User: What surface does this nanobody cover on its target, an AcrIC5-like domain-containing protein?

Target: MKRFNEEFEINQDLMDTIASYMDDDKREHVHFELAPCTCEEFIRRYLELDPDFEDLLYQEFGIEV

Starting binder: QVQLQESGGGLVQAGGSLRLSCAASGSTFSEQLLGWYRQAPGKQRELVAAITRSGNLIYANSVKGRFTISRDNAANTVYLQMNSLKPEDTAVYYCNVIIVRSLGDADKYWGQGTQVTVSS

Backbone model:
């Protein structure tokens, strides 16, 4: 299991897969608001808009924020 | 490189309508985030309307029901139809394209802006 707060190797395929589970409107809102930003900054902001997604990150990807 | 050119701004009386256009060159609109922002004097630039990569539409609450964003992929152009204009809509309007590579990793492109002035 990888902790999000600990830097770990994240590749493009993983990020694309995570993005595919996000709500489209909320994901793109964060891009309009923050991009360019780090992946960590993006995901932390997204979780403010969609708190239930934290459980999905753990269940599907083994990622704890 | 993506280059954006806005047009359609001007002076209009309250209650009137304007249609803004933004023509893009150097890239196609497919799978890109398309938006209109505005900035009034002394205020921060704010998102007005957007089209997501899946085609969903986003509007600021202050313009819902009055403004409509649309696109014409064949013309590589995005539009903002502005109806029932109010003096509070007075601002410079900017076209924006975001090319996303990954979560947070993106390039933003801006037009030079077009002035919209709504008189009472």
């Amino acid at each position: 299991m990888k902790r999000f707060n600990e830097e770990f190797e994240i590749n493009q395929d993983l990020m694309d897969t995570i993005a595919s589970y996000m709500d489209d409107d909320k994901r793109e809102h964060v891009h309009f608001e923050l991009a360019p930003c780090t992946c960590e900054e993006f995901i932390r902001r997204y979780l403010e808009l969609d708190p239930d997604f934290e459980d999905l990150l753990y269940q599907e990807f083994g990622i704890e924020v | 490189q993506v280059q954006l050119q806005e047009s359609g701004g001007g002076l209009v009386q309250a209650g009137g309508s304007l249609r803004l256009s933004c023509a893009a060159s150097g890239s196609t609109f497919s799978e890109q985030l398309l938006g209109w922002y505005r900035q009034a004097p002394g205020k921060q630039r704010e998102l007005v309307a957007a089209i997501t990569r899946s085609g969903n539409l986003i509007y600021a609450n202050s313009v819902k029901g009055r403004f409509t964003i649309s696109r014409d992929n064949a013309a590589n152009t995005v539009y903002l139809q502005m109806n029932s204009l109010k003096p509070e809509d007075t601002a410079v309007y900017y076209c924006n394209v975001i090319i996303v590579r990954s979560l947070g990793d993106a390039d933003k492109y801006w037009g030079q802006g077009t002035q919209v002035t709504v008189s009472s």

Model: A largely helical patch, including the target's acidic D25 and E28, aromatic H31 and F32, and nonpolar A19, M22 and F42. All structures and binding effects here are computed, not measured. Numbering is sequential along each chain, not by antibody convention.

User: Binder I98, in CDR3, rests against target F32. How does I98→L affect recognition?

Model: Predicted recognition improves, making this the running best. Leucine touches target H31 as well as F32, so moving the branch outward probably fits these rings better.

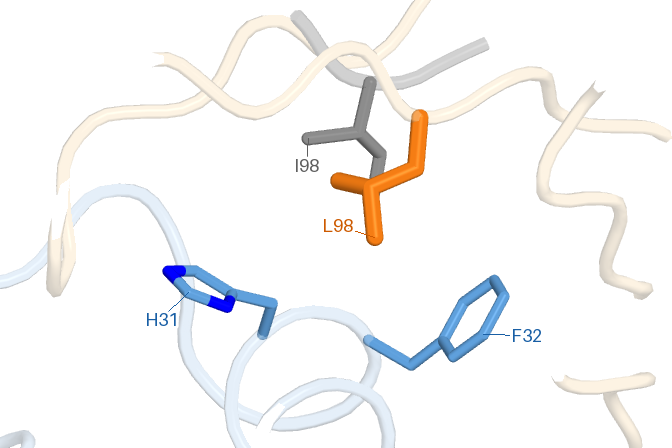
I98→L beside target H31 and F32, with the old side chain gray, the new orange and target residues blue. Dashes in these pictures mark polar contacts in a single prediction; the text goes by what most predictions agree on, which may be fewer bonds.

User: Binder G35 grazes target F32, while S54 and the S102 backbone hydrogen-bond to target D25 and H31 respectively. Do G35→R, S54→D and S102→F together weaken or strengthen association?

Model: They greatly weaken predicted association, leaving no reliable pose. Arginine may crowd target F32, or aspartate repel target D25.

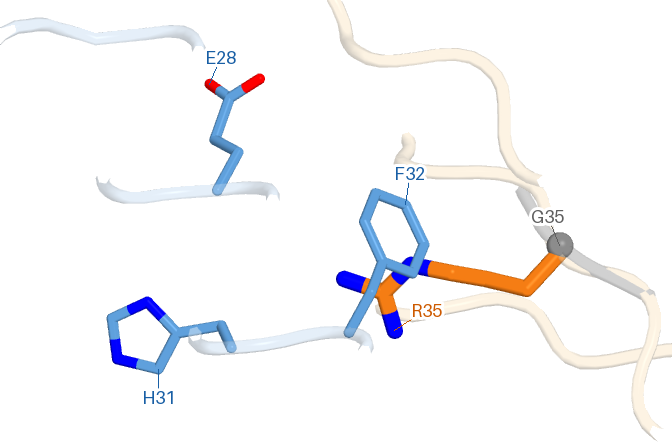
G35→R, overlaid on the earlier pose, near target E28, H31 and F32.

User: Binder R53 forms a salt bridge with target E28; L103 nestles among target A19, M22, R27 and F42. Which way does binding move with R53→V and L103→I?

Model: Sharply downward, by prediction. Valine touches target E28 without the salt bridge, while isoleucine trades target M22 for M15 and gains a backbone bond to target Q12. Lost charge pairing or altered shape could be responsible.

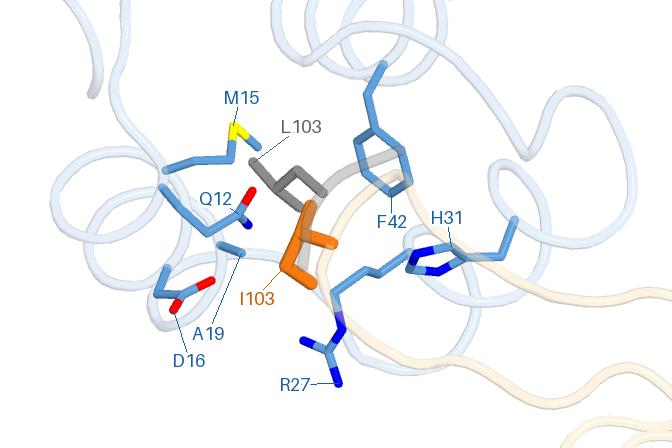
L103→I among target Q12, M15, A19, R27 and F42.

User: True or false: at those same positions, R53→V with L103→Q binds less well than the running best.

Model: True, far less well in the model, with no dependable placement. Besides losing the charge pair, this puts a polar amide at a mostly nonpolar site, which is probably costly.

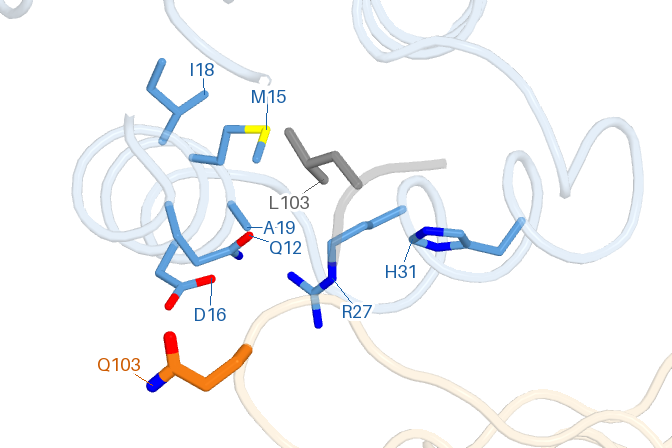
L103→Q, overlaid on the earlier pose, near target M15, A19 and R27.

User: Binder T52, in CDR2, hydrogen-bonds to target D25 and touches target E28. What does T52→R do to recognition?

Model: Predicted recognition suffers. Arginine keeps both neighbours, bonding to the target D25 backbone and forming a salt bridge with its side chain. These contacts don't explain the decline.

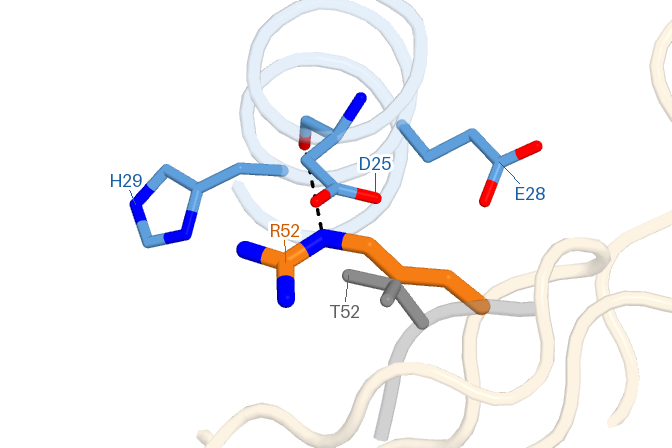
T52→R beside target D25, E28 and H29.

User: Binder I58 touches target H29 and F32; K108 hydrogen-bonds to the target backbone at F32 and A35. Do I58→L and K108→S weaken or strengthen association?

Model: They weaken it in the model. Leucine loses target H29, and serine merely brushes target P36, presumably too short for lysine's bonds.

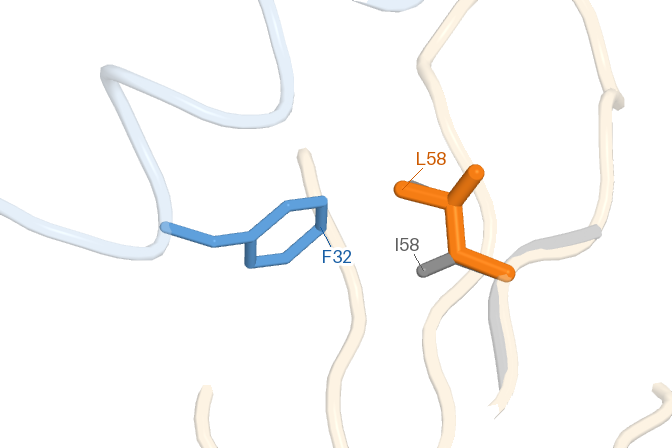
I58→L near target F32, with the old binder overlaid on the new pose.

User: Binder L98 lies against target H31 and F32. In which direction does L98→W shift binding?

Model: Predicted binding falls steeply, and no convincing pose emerges. Tryptophan is probably too bulky beside those rings.

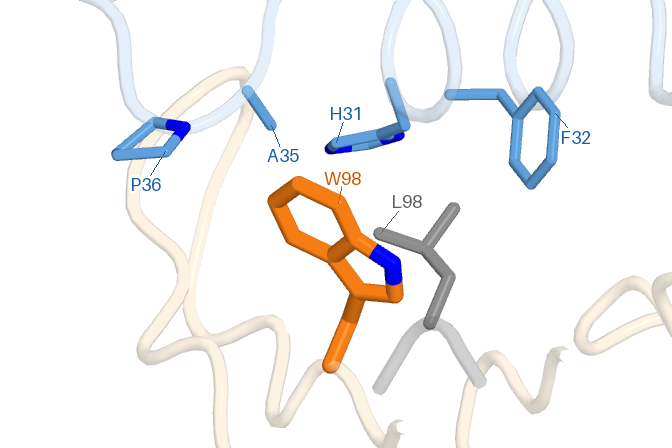
L98→W near target H31, F32, A35 and P36.

User: Binder L33, in CDR1, touches target E28 and F32; G104's backbone bonds to target H31 and C37. True or false: combining L33→M, L98→R and G104→R impairs binding.

Model: True, severely, by prediction, and the placement is uncertain. Either arginine could bring too much bulk and charge into close quarters.

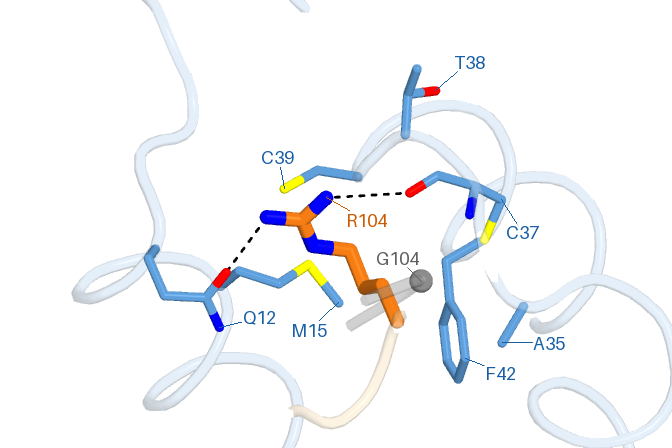
G104→R near target C37, C39 and F42.

User: How does recognition respond to L33→R, T52→Q and L103→T, where the old residues touch target F32, D25 and F42 respectively?

Model: Modelled recognition suffers badly, without trustworthy contacts. Exchanging two leucines for polar residues plausibly undermines hydrophobic packing.

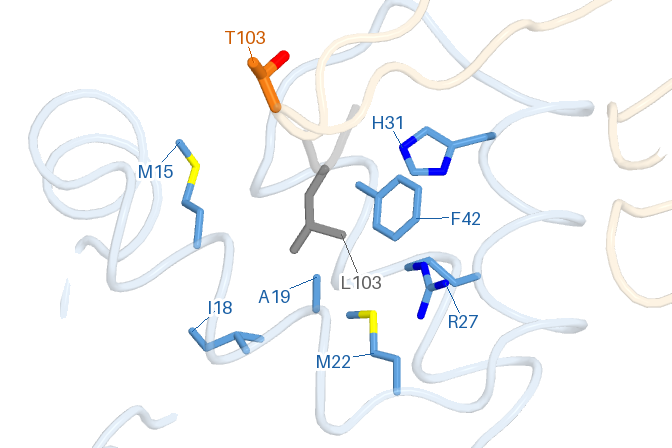
L103→T, overlaid on the earlier pose, near target A19, M22 and F42.

User: Binder L33 and G35 border target F32, and G104 bonds to target C37. Do L33→F, G35→I and G104→F weaken or strengthen association?

Model: They are predicted to weaken it greatly, with no clear pose. All three add volume, suggesting crowding.

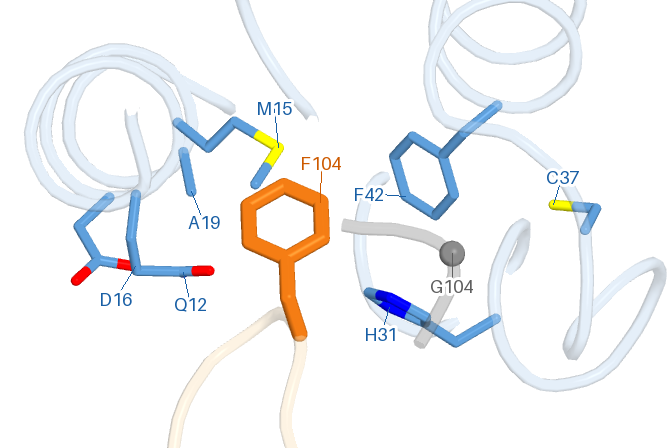
G104→F, overlaid on the earlier pose, near target H31, C37 and F42.

User: Take those same glycines and the leucine against target H31 and F32. Which way does binding go with G35→L, L98→Y and G104→Y?

Model: Far downward in the prediction, and the contacts are unresolved. Excess bulk again seems likely, though no single replacement can be blamed.

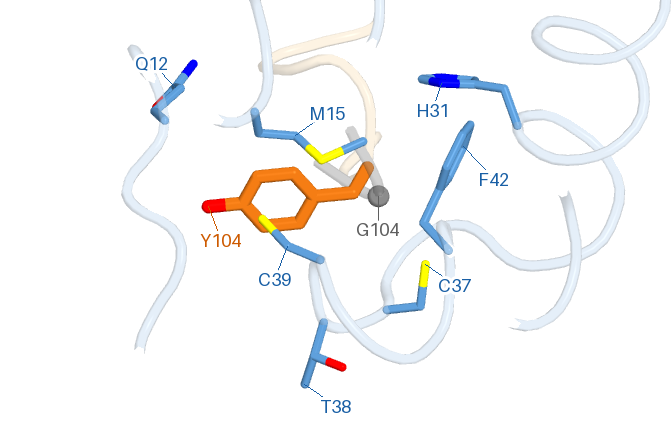
G104→Y near target H31, C37 and F42.

User: True or false: K108→P, replacing the lysine bonded to target F32 and A35, binds less well than the running best.

Model: False; predicted binding is about equal, and lysine stays. Proline leans on target P36, perhaps offsetting the lost hydrogen bonds.

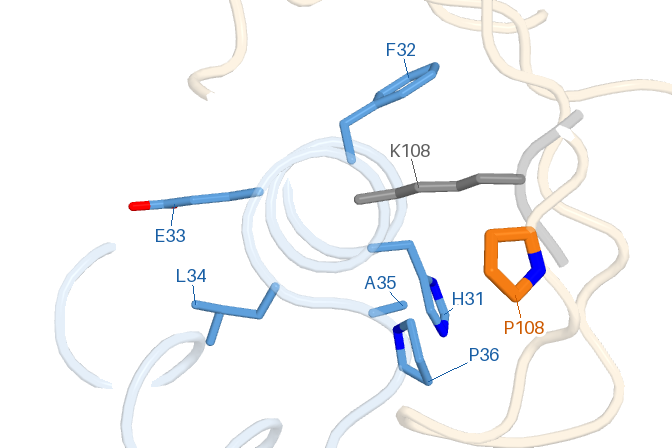
K108→P beside target F32, A35 and P36.

User: Binder A50 and L98 both touch target F32, while L103 occupies the nonpolar patch. How do A50→V, L98→F and L103→R affect recognition?

Model: Predicted recognition suffers heavily, with no credible pose. Burying arginine's charge or squeezing target F32 could explain it.

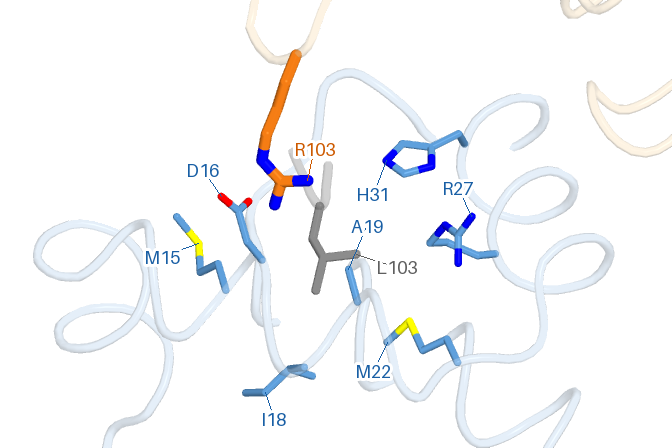
L103→R, overlaid on the earlier pose, near target A19, M22 and R27.

User: Do L33→R, L98→Y and G104→K, replacing two leucines on target F32 and the glycine bonded to target C37, weaken or strengthen association?

Model: They weaken modelled association drastically, leaving the arrangement uncertain. Larger, more polar side chains probably suit these snug sites poorly.

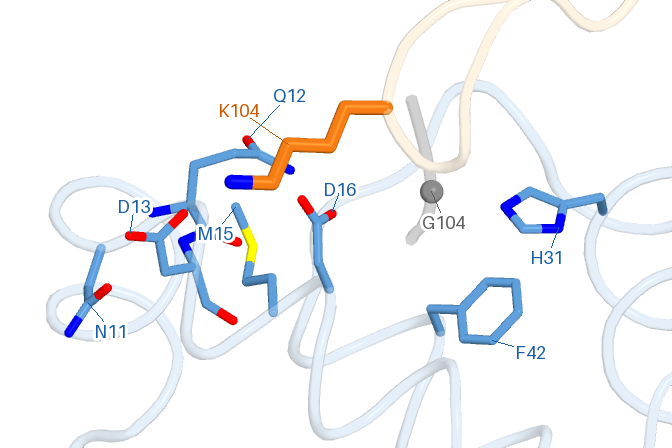
G104→K, overlaid on the earlier pose, near target M15, H31 and F42.

User: Binder S102 and G104 both make backbone bonds to target H31. Where does binding move with S102→G and G104→A?

Model: Upward, by prediction, and both join the running best. Both positions lose those bonds, but binder L103 forms one and gains contact with target M15 and I43, leaving target R27. Alanine keeps the backbone bond to target C37 and sits against target C37, C39 and F42. Its methyl may fill a small hollow while glycine lets the loop adjust; their contributions aren't separated.

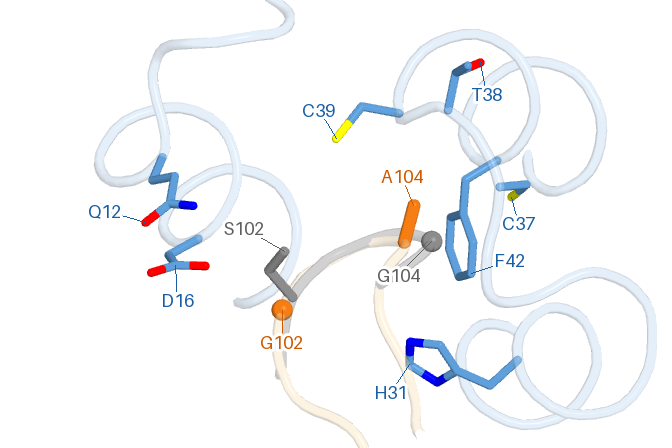
S102→G and G104→A near target H31, C37, C39 and F42.

User: True or false: L33→V with G35→M, replacing two neighbours of target F32, binds less well than the running best.

Model: True, much less well in the model, with no settled pose. Valine may fall short of the ring, or methionine crowd it.

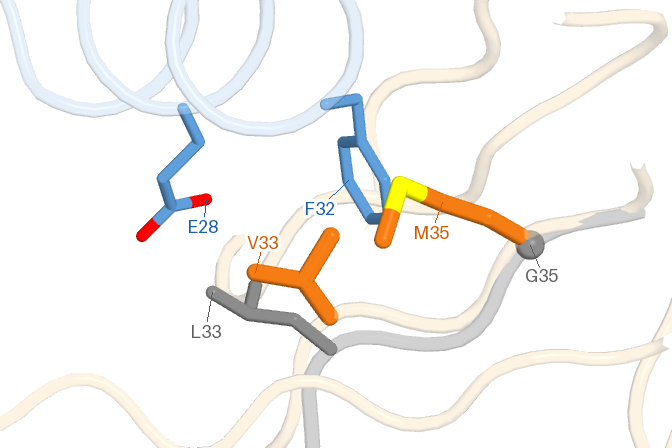
L33→V and G35→M, overlaid on the earlier pose, near target E28 and F32.

User: Binder T52, V100 and K108 contact target D25, H31 and A35 respectively. What happens to recognition with T52→R, V100→I and K108→N?

Model: Computed recognition suffers greatly, and the new contacts are unreliable. Isoleucine might crowd target H31, and asparagine might not reach lysine's partners.

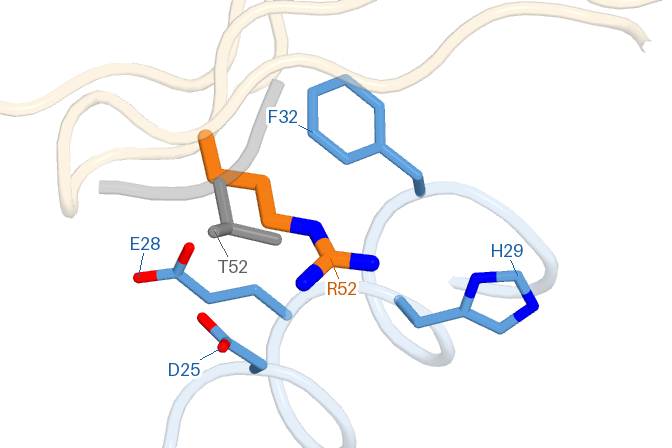
T52→R near target D25, E28, H29 and F32.

User: Binder E31 has no lasting target contact, T52 bonds to target D25, and I58 touches target H29 and F32. Do E31→D, T52→R and I58→L weaken or strengthen association?

Model: They strengthen predicted association, and all three are kept. Arginine forms a salt bridge with target D25, leucine touches only target H29, and aspartate makes no steady contact. Binder N56 takes over from S54 in bonding to target D25. Since T52→R fares worse alone, as does I58→L alongside K108→S, the gain probably depends on the surrounding sequence.

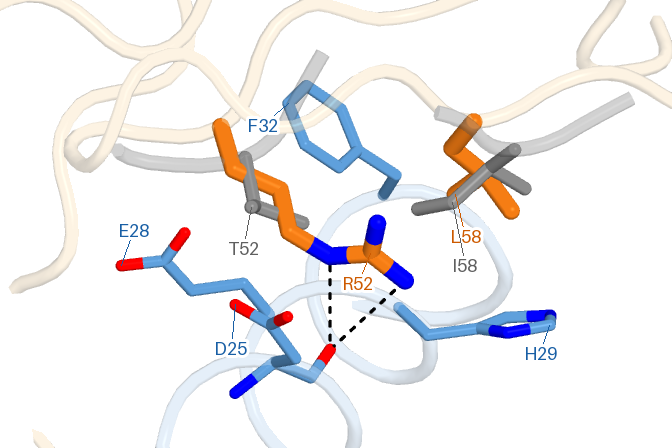
T52→R and I58→L beside target D25, E28, H29 and F32.

User: Binder I51 skims target F32, L98 rests on target H31 and F32, and K108 bonds to the target backbone at F32 and A35. In which direction do I51→T, L98→F and K108→R move binding?

Model: Steeply downward in the prediction, with no reliable placement. Phenylalanine may crowd the target's rings, as other aromatics at binder 98 seem to, but this round doesn't isolate it.

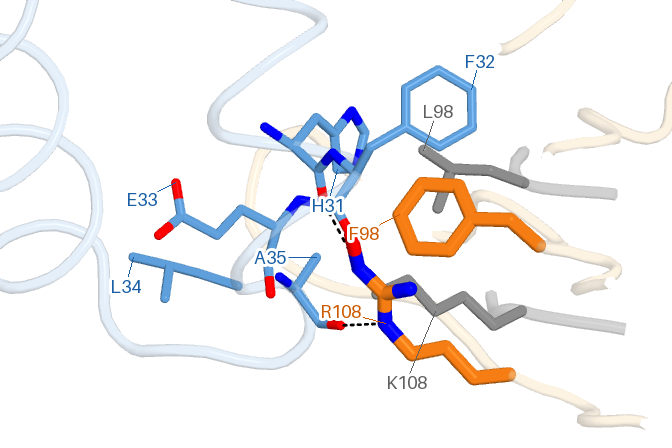
L98→F and K108→R near target H31, F32 and A35.

User: Which design is best overall?

Model: The one carrying E31→D, T52→R, I58→L, I98→L, S102→G and G104→A. It is predicted to bind far better than the start, with a confidently modelled interface.

Final binder: QVQLQESGGGLVQAGGSLRLSCAASGSTFSDQLLGWYRQAPGKQRELVAAIRRSGNLLYANSVKGRFTISRDNAANTVYLQMNSLKPEDTAVYYCNVLIVRGLADADKYWGQGTQVTVSS

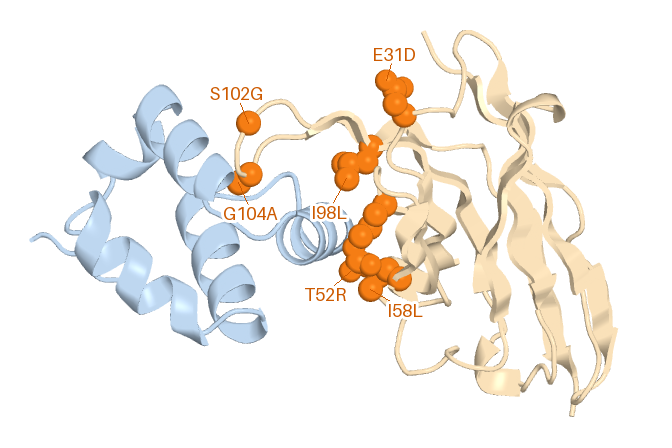
The final complex, with the target pale blue, the binder pale orange and changed side chains as orange spheres.

User: What does this target want from a binder?

Model: The predictions favor modest nonpolar side chains around target H31 and F32: binder L33, L47, A50, L98 and V100, with K108 and framework Y37 bonding to the target backbone. They favor leucine at binder 103 against the nonpolar patch, flanked by small G102 and A104. Target D25 and E28 pair with binder R52 and R53, though R52 features in an improvement only alongside E31→D and I58→L.

They disfavor tryptophan at binder 98. On the less direct evidence of combined replacements, they also disfavor other aromatics there, bulk at binder 35 or 104, and polar or charged side chains at binder 33 or 103.